Client: A glutamine sits among alanines on a helix of my target, the bifunctional protein PyrR, facing helices 2 and 3 of a 94-residue minibinder.

The target sequence: MPGNERTLLTQVQMAAGVQALAQSILTANVGAASIALIGIFTRGVPLARRVAAEIEKLGGLKVFVGTIDITQYRDDLSTFKMVPKLEGSDIAFDIDDLNVVLCDEVIYTGRSVRAALDELLNFGRPKRVQLAVLVDRCGREFPVQPDFSALKVTLAPGERVAVRFTEVDGEDACTVQTQASTR

The starting binder: GIREAHEIAKEVVLRNFADQLSKTEPGSDAAQILNAARDNTYNRLESLEPGIENDIDKIKQVLNILRSFFETFPDMSPENRERAERAIEYLRSQ

In silico complex, binder last:
Amino acid sequence: MPGNERTLLTQVQMAAGVQALAQSILTANVGAASIALIGIFTRGVPLARRVAAEIEKLGGLKVFVGTIDITQYRDDLSTFKMVPKLEGSDIAFDIDDLNVVLCDEVIYTGRSVRAALDELLNFGRPKRVQLAVLVDRCGREFPVQPDFSALKVTLAPGERVAVRFTEVDGEDACTVQTQASTR
Amino acid sequence: GIREAHEIAKEVVLRNFADQLSKTEPGSDAAQILNAARDNTYNRLESLEPGIENDIDKIKQVLNILRSFFETFPDMSPENRERAERAIEYLRSQ
């Protein structure tokens, strides 16, 4: 929208990014019979599904798709006595000894990726875990880096990236929103 | 032959991204993603070159790359499209 928002990627450019991720993942996993793509809820899920569909189209690798839901993980133990909820995660296949690629639309601090790694390991013992993102906006606070990124950007203070997918948001768009202070 | 079709596939990829980049501001984020898509696709095609004449799986992978390219870039130039279609037709016969 006008004012505080600019387009970073159009729909066609997002599709090119998905294709680039699919090609990179195939190249990095030559020799594997299968791979799992696991999307981090919310928008990592449509990304994982689109990348998996592209890999299947390109051929040569069987792809399993799953989801990890960390949206209900609330806090540290000092505030809550409850175990983090695992509801919403859907991994209906055996990940033991499987190459896994976690997918998210944007990586920032690395905090959500760390949480997703913790939840993934509740489902089994993968052979290897890699990370794919559409946008790396930099600004890590944890020692976590994507193995695959379609776009790397450096944002000005107060800016954030919004990735929208038709499956969830009704449109494909990647934008930078400026949280302009009054003046 | 097969090697010629493989070379045509690489040319189709390079020409398509050259055209897309010509419509894009140099150094922009959009240019970055187009460069990545180009390089990743090209590198995969290069990795398929050794022994491709005798490797049906490699031939199928080149064919699939070209088909996916048509789906991703429907606005490909008529000349580039014609070259790609001929390469696809040849590879399918193998």
């Amino acid at each position: 929208m006008p004012g505080n928002e600019r387009t970073l990627l159009t729909q066609v450019q997002m599709a090119a990014g998905v294709q680039a991720l699919a090609q990179s993942i195939l190249t990095a996993n030559v020799g594997a019979a299968s791979i799992a793509l696991i999307g981090i809820f919310t928008r990592g899920v449509p990304l994982a599904r689109r990348v998996a569909a592209e890999i299947e189209k390109l051929g040569g690798l069987k792809v399993f798709v799953g989801t990890i839901d960390i949206t209900q993980y609330r806090d540290d133990l000092s505030t809550f006595k409850m175990v983090p909820k695992l509801e919403g995660s859907d991994i209906a296949f055996d990940i033991d000894d499987l190459n896994v690629v976690l997918c998210d639309e944007v990586i920032y601090t690395g905090r959500s990726v760390r949480a997703a790694l913790d939840e993934l390991l509740n489902f089994g013992r993968p052979k290897r875990v890699q990370l794919a993102v559409l946008v790396d906006r930099c600004g890590r606070e944890f020692p976590v880096q994507p193995d695959f990124s379609a776009l790397k950007v450096t944002l000005a203070p107060g800016e954030r990236v919004a990735v929208r997918f038709t499956e969830v948001d009704g449109e494909d768009a990647c934008t930078v929103q400026t949280q302009a202070s009054t003046r | 032959g097969i090697r010629e079709a493989h070379e045509i596939a690489k040319e189709v990829v390079l020409r398509n991204f050259a055209d897309q980049l010509s419509k894009t501001e140099p150094g922009s984020d959009a240019a970055q993603i187009l460069n990545a898509a180009r390089d990743n696709t090209y590198n995969r095609l290069e990795s398929l070159e050794p022994g491709i004449e005798n490797d049906i799986d490699k031939i199928k992978q080149v064919l699939n790359i070209l088909r996916s390219f048509f789906e991703t870039f429907p606005d490909m130039s008529p000349e580039n499209r014609e070259r790609a279609e001929r390469a696809i037709e040849y590879l399918r016969s193998q």

How do they meet?

Consultant: The structures and outcomes here are computed, not measured, so read every effect on binding as a prediction. That glutamine is target Gln19, which hydrogen-bonds to binder Ser68 and Thr72 on helix 3. On helix 2, binder Ile33 nestles against target Leu9, Gln13, Gly17 and Ala150.

Client: Round 1 gives the binder valine in place of Ala30. What happens?

Consultant: Ala30, on helix 2, only grazes target Leu8 and Gln13. With valine, the design is far less likely to bind, by the model, and has no reliable pose. A side chain that branches right beside the backbone may fit poorly here.

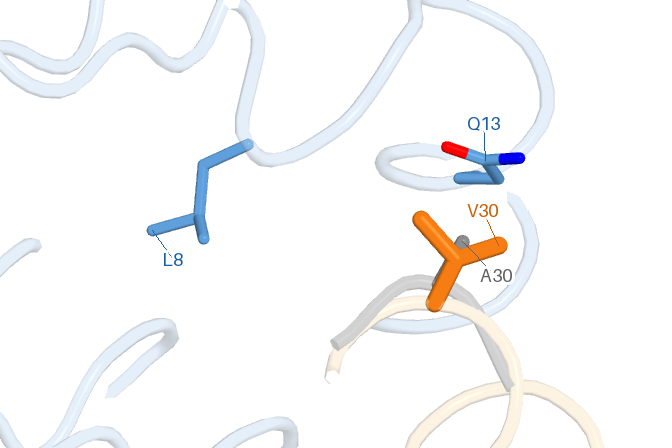
Valine in place of binder Ala30 near target Leu8 and Gln13, with the old side chain gray, the new one orange and target residues blue. Dashes in these pictures mark polar contacts in a single prediction; the text follows the consensus of the predictions, so the two can differ.

Client: And leucine in place of Gln32 in round 2?

Consultant: This helix 2 glutamine lies against target Leu151 and hydrogen-bonds to the backbone of target Lys152. The model finds binding much less likely and settles on no clear complex. Leucine's side chain cannot make that bond, which probably accounts for the loss.

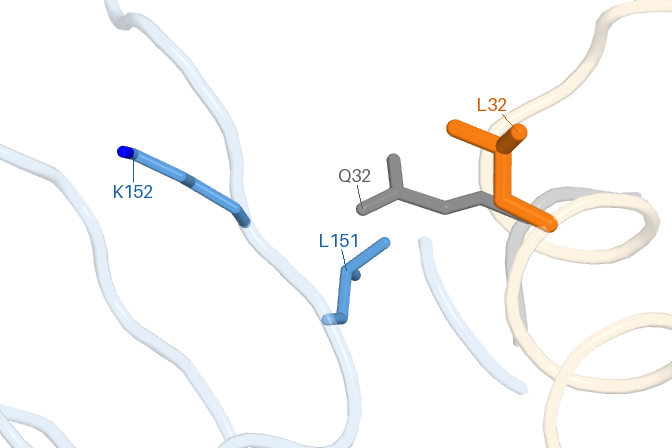
Leucine in place of binder Gln32, with target Leu151 and Lys152.

Client: Round 3 puts glycine in place of Ser68.

Consultant: The serine bridges target Gln19 and Glu54 with hydrogen bonds. Without it, predicted binding is far less likely, and the pose is uncertain. Glycine lacks the hydroxyl and may also loosen helix 3.

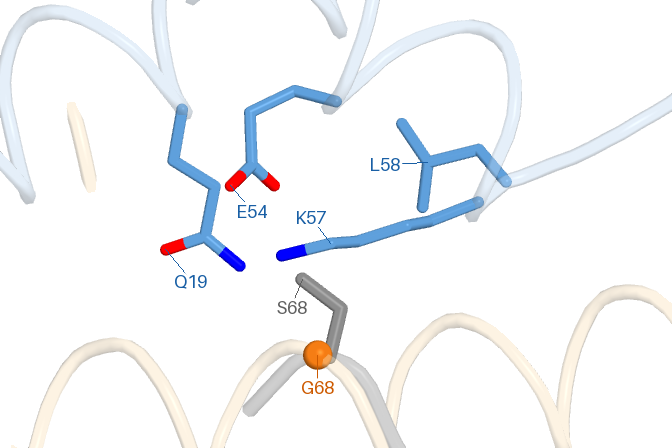
Glycine in place of binder Ser68, with target Gln19, Glu54, Lys57 and Leu58.

Client: What about round 4, with histidine in place of Thr41 and serine in place of Ile65?

Consultant: Thr41 on helix 2 brushes target Gln19 and Gln23, while Ile65 on helix 3 brushes target Gln23 and Leu58. By the model, this variant is much less likely to bind. No dependable pose emerges. Histidine might crowd the interface or serine leave a hollow, but the effects cannot be separated.

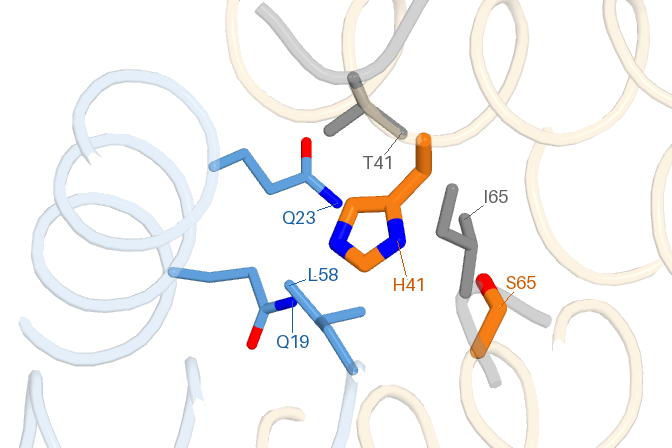
Histidine in place of binder Thr41 and serine in place of Ile65, with target Gln19, Gln23 and Leu58.

Client: Round 5 has serine in place of Phe69.

Consultant: That helix 3 ring rests on target Gln19. The modelled chance of binding falls sharply, with no convincing placement on the target. Serine is probably too small and polar to fill the space.

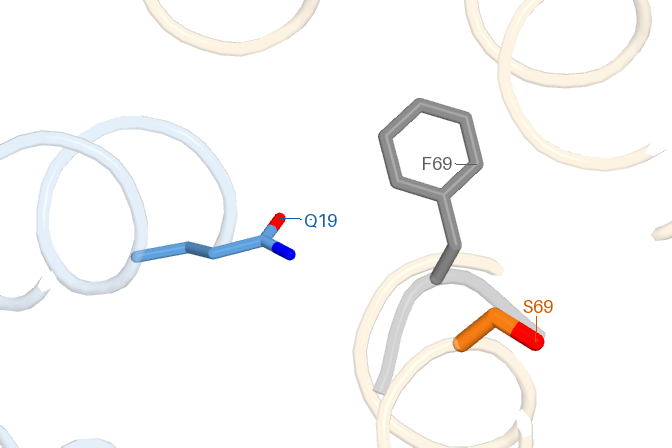
Serine in place of binder Phe69, with target Gln19.

Client: And round 6, valine in place of Ala37 with arginine in place of Phe69?

Consultant: Ala37 on helix 2 sits against target Ala16, and Phe69 against target Gln19. Again the model makes binding far less likely and leaves the pose unresolved. Valine could crowd a close approach, or arginine could bury a charge. The starting design remains the current lead.

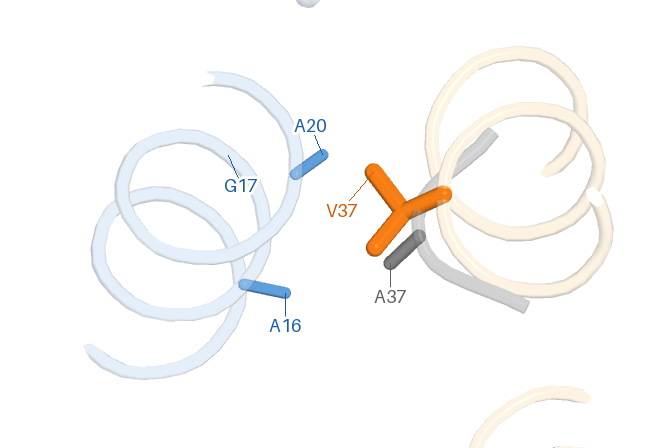
Valine in place of binder Ala37, overlaid on the earlier design's pose, with target Ala16, Gly17 and Ala20.

Client: Round 7 puts alanine in place of Asn40.

Consultant: Asn40, on helix 2, hydrogen-bonds to the backbone of target Ala20. This design is far more likely to bind, by the model, and becomes the current lead. The new alanine packs against that same residue. Binder Ile65, Thr72 and Phe73 gain packing against target Leu58, Gln19 and Ala16 respectively, though binder Asn64 loses its bond to the Leu58 backbone. A small, helix-friendly side chain probably lets the whole face seat better.

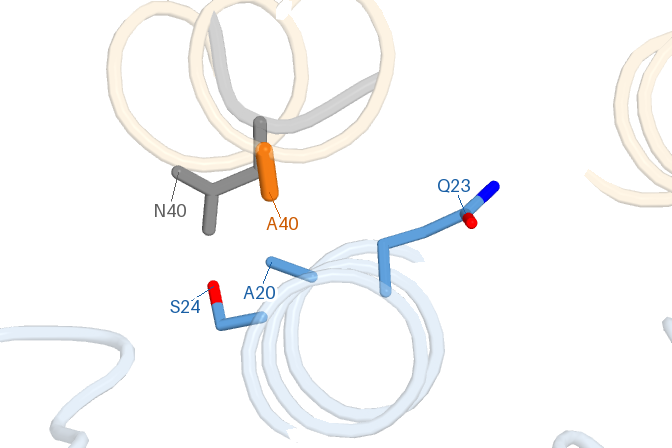
Alanine in place of binder Asn40, with target Ala20, Gln23 and Ser24.

Client: How does round 8 go, with tryptophan in place of Ala40 and asparagine in place of Ser68?

Consultant: Ala40 meets target Ala20, and Ser68 still bridges target Gln19 and Glu54. Compared with the current lead, predicted binding is much less likely, with no trustworthy pose. Tryptophan may wedge the surfaces apart, although asparagine could also upset the bridge.

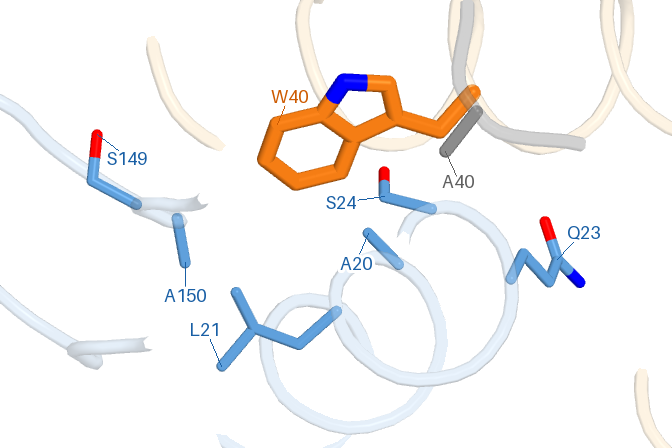
Tryptophan in place of binder Ala40, with target Ala20, Leu21, Gln23, Ser24, Ser149 and Ala150.

Client: Round 9 has glutamate in place of both Ala30 and Ser47.

Consultant: Ala30 skims target Gln13, and Ser47, farther along helix 2, has no consistent partner. The model rates the variant about as likely to bind, so neither edit is kept. Glu30 packs against and hydrogen-bonds to target Gln13, while Glu47 just reaches target Thr27 and Val30. An exposed hydrogen bond may offer little over one with water.

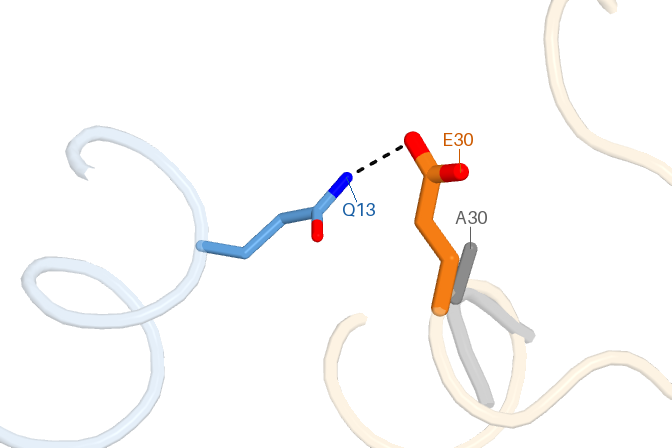
Glutamate in place of binder Ala30, with target Gln13.

Client: Round 10 combines aspartate in place of Gln32, glutamate in place of Asn64, threonine in place of Ile65 and tyrosine in place of Thr72.

Consultant: Gln32 lies against target Leu151 and Lys152, bonding to the latter's backbone. On helix 3, Asn64 bonds to the backbone of target Lys57 and, like Ile65, contacts target Leu58. Thr72 covers target Ala15, Ala16 and Gln19. Together the edits make binding less likely in the model.

Tyr72 gains a hydrogen bond to target Glu54, but the threonine's bond to Gln19 goes, as do both backbone bonds, and Asp32 and Thr65 hardly reach the target. Those losses plausibly outweigh the gain.

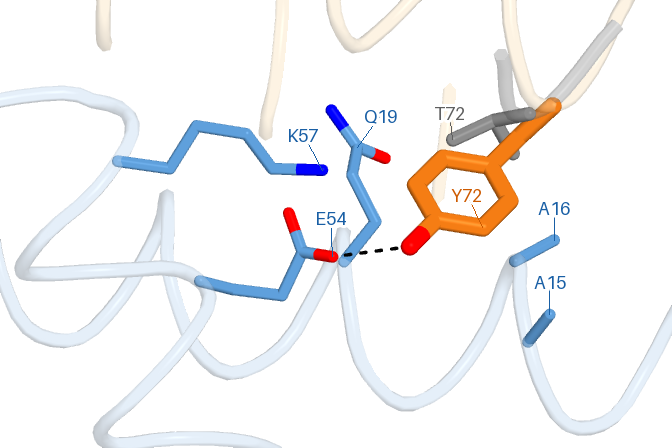
Tyrosine in place of binder Thr72, with target Ala15, Ala16, Gln19, Glu54 and Lys57.

Client: What of round 11, arginine in place of Gln61 and tryptophan in place of Ser68?

Consultant: Gln61 on helix 3 rests on target Gly59, in a loop, and Ser68 links target Gln19 and Glu54. The pair leaves the design far less likely to bind, by the model. Arg61 meets target Gly60, and Trp68 bonds to Glu54 but only packs against Gln19 and Leu58. Binder Glu71 loses its salt bridge to target Lys57, and binder Ile65 its packing on Leu58, suggesting that the added bulk displaces helix 3.

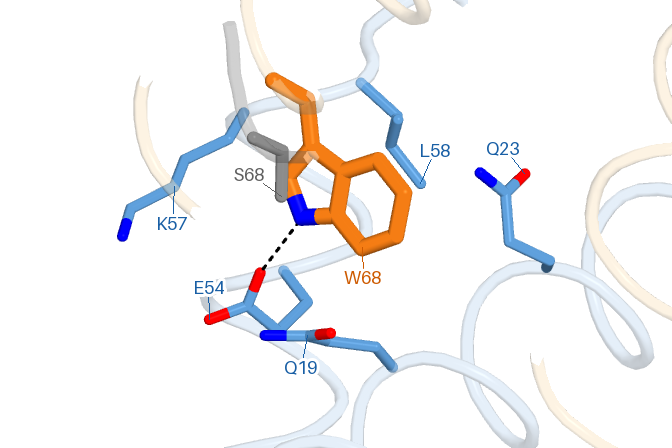
Tryptophan in place of binder Ser68, with target Gln19, Gln23, Glu54, Lys57 and Leu58.

Client: Round 12 puts proline in place of both Arg44 and Ile65.

Consultant: Arg44 on helix 2 hydrogen-bonds to target Gln23 and leans on target Leu26, while Ile65 contacts target Leu58. Binding becomes much less likely, and the model cannot place the binder with confidence. Proline interrupts helical hydrogen bonding, so both interface helices may distort.

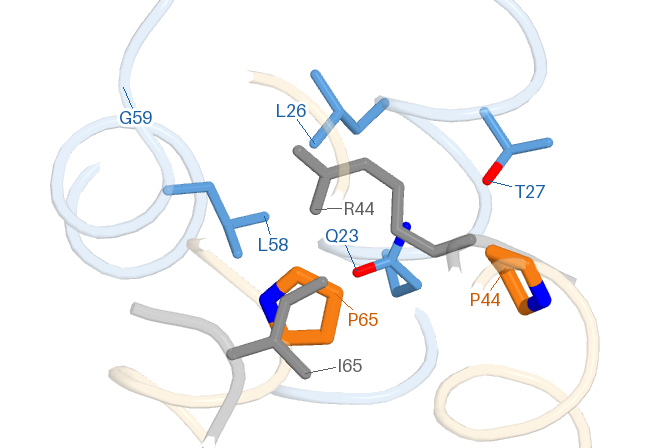
Proline in place of binder Arg44 and Ile65, with target Gln23, Leu26, Thr27, Leu58 and Gly59.

Client: Round 13 brings aspartate in place of Ala30, arginine in place of Thr41, aspartate in place of Asn43 and lysine in place of Ser47.

Consultant: All lie on helix 2. Ala30 grazes target Gln13, Thr41 grazes target Gln19 and Gln23, and the others make no lasting contact. The prediction is a design far less likely to bind. With no settled pose, the contacts do not reveal which new charge matters.

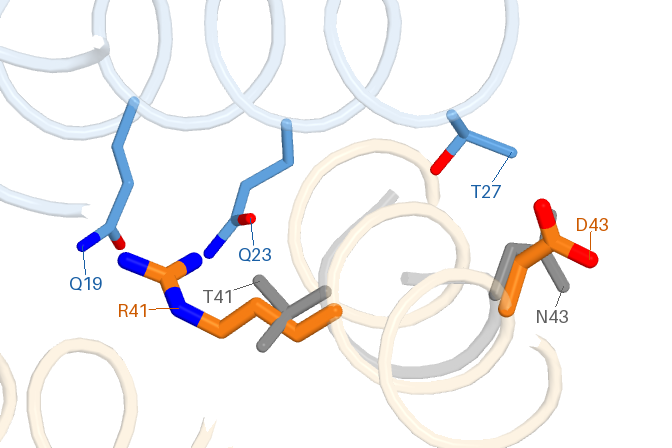
Arginine in place of binder Thr41 and aspartate in place of Asn43, overlaid on the earlier design's pose, with target Gln19, Gln23 and Thr27.

Client: And serine in place of Ala37 in round 14?

Consultant: In the current lead, Ala37 lightly touches target Ala16 and Ala20. The modelled likelihood of binding is essentially unchanged, and alanine stays. Serine hydrogen-bonds to the target's Ala16 backbone and to Gln19, but binder Ser68 and Thr72 lose their own bonds to Gln19. It looks like an even trade.

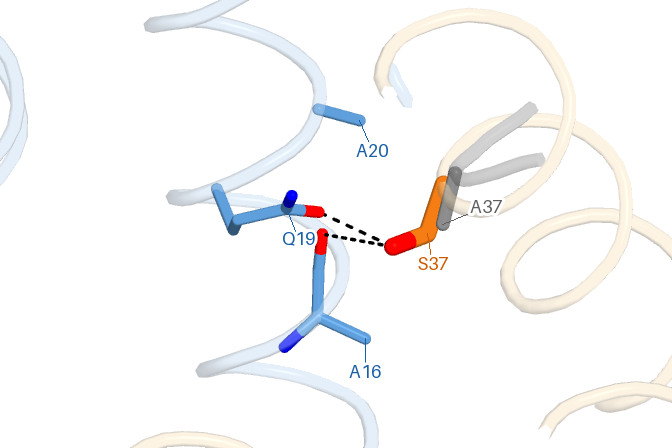
Serine in place of binder Ala37, with target Ala16, Gln19 and Ala20.

Client: Round 15 has valine in place of Ser47.

Consultant: Ser47 has no regular contact with the target. Valine makes the design more likely to bind, by the model, and joins Ala40 in the current lead. It grazes target Thr27, and binder Asn64 regains its bond to the backbone of target Leu58. A little nonpolar surface at this edge may help, though so light a touch is an incomplete explanation.

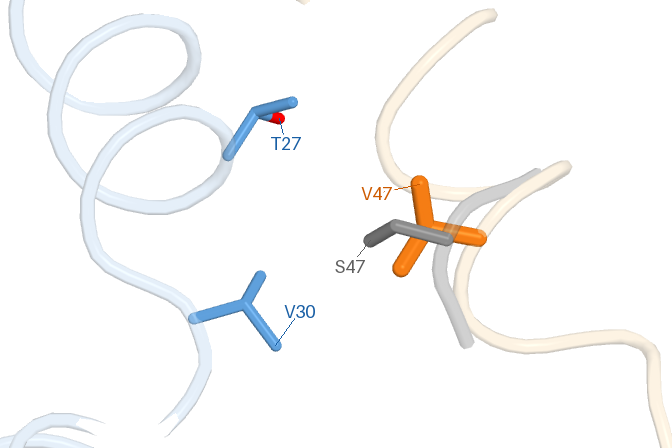
Valine in place of binder Ser47, with target Thr27 and Val30.

Client: What follows in round 16 from threonine in place of Ala36 and leucine in place of Phe69?

Consultant: Ala36 on helix 2 skims target Ala20 and Ala150, and Phe69 rests on target Gln19. The model judges binding more likely, so both edits carry forward. Thr36 adds a faint contact with target Ser149, Leu69 only brushes Gln19, and binder Thr72 loses its hydrogen bond there. These contacts do not explain the gain, and neither edit can be credited alone. Leucine may preserve nonpolar bulk that serine and arginine do not.

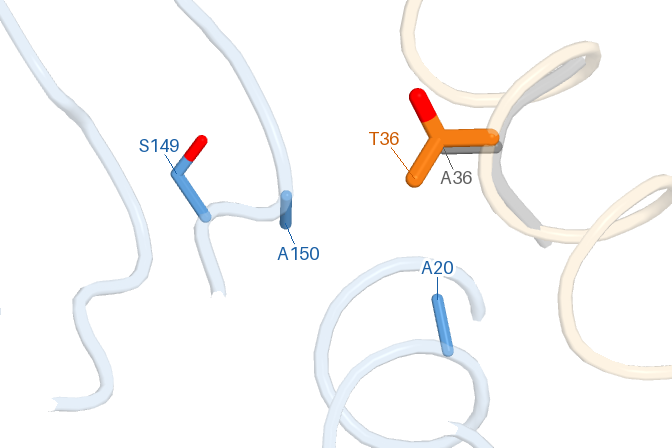
Threonine in place of binder Ala36, with target Ala20, Ser149 and Ala150.

Client: Round 17 combines valine in place of Thr24, alanine in place of Asp29, methionine in place of Phe70 and glutamate in place of Arg92.

Consultant: Asp29 on helix 2 lies against target Leu8 and Leu151. Thr24 in a loop, Phe70 on helix 3 and Arg92 on helix 4 have no persistent target contact. By the model, the result is more likely to bind, and it becomes the current lead.

Ala29 keeps both leucine contacts, Val24 brushes target Gln13, and the other two still lack target partners. Binder Ala30 now packs against Gln13, Thr36 bonds to the backbone of target Ala150, and Thr72 recovers its bond to target Gln19. Removing a charge beside two leucines plausibly helps, but no variant isolates that edit.

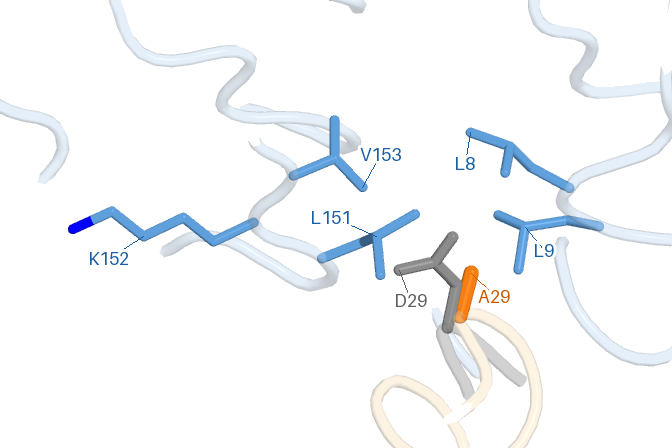
Alanine in place of binder Asp29, with target Leu8, Leu9, Leu151, Lys152 and Val153.

Client: Which design ranks highest overall?

Consultant: The one from round 17, which the model finds far more likely to bind than the start. It carries Val24, Ala29, Thr36, Ala40, Val47, Leu69, Met70 and Glu92.

Its sequence: GIREAHEIAKEVVLRNFADQLSKVEPGSAAAQILNTARDATYNRLEVLEPGIENDIDKIKQVLNILRSLMETFPDMSPENRERAERAIEYLESQ

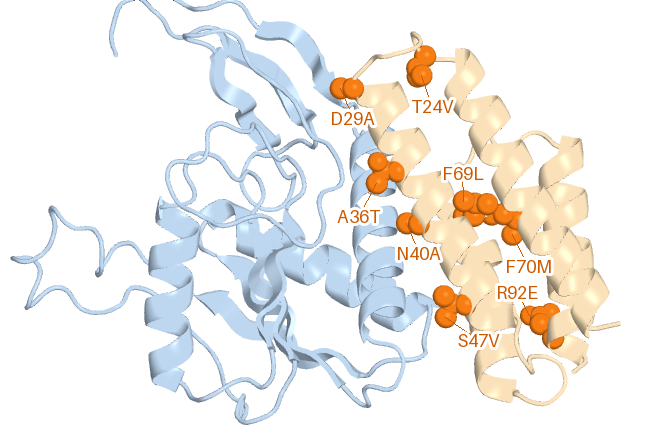
The final complex, with the target pale blue, the binder pale orange and side chains that differ from the start as orange spheres.

Client: So what does this target want from a binder?

Consultant: The predictions favor two helices fitted closely around the target's alanine-rich stretch. On binder helix 2, the clearest preference is a small side chain at position 40, opposite target Ala20. Position 37 stays small too, Ile33 supplies nonpolar packing, and Gln32 reaches the backbone of target Lys152. Valine suits position 47, while Ala29 and Thr36 have support only as parts of combined edits.

On helix 3, the predictions favor the compact hydroxyl side chains of Ser68 and Thr72 around target Gln19, with a sizeable nonpolar residue at 69. The best design also keeps Asn64 and Ile65 against target Leu58, and Glu71 paired with target Lys57.

They argue against valine at binder position 30 and against removing the hydrogen bonds at 32 or 68. With less certainty, since the edits come in groups, they also disfavor tryptophan at 40 or 68, larger side chains at 41 and proline within the interface helices.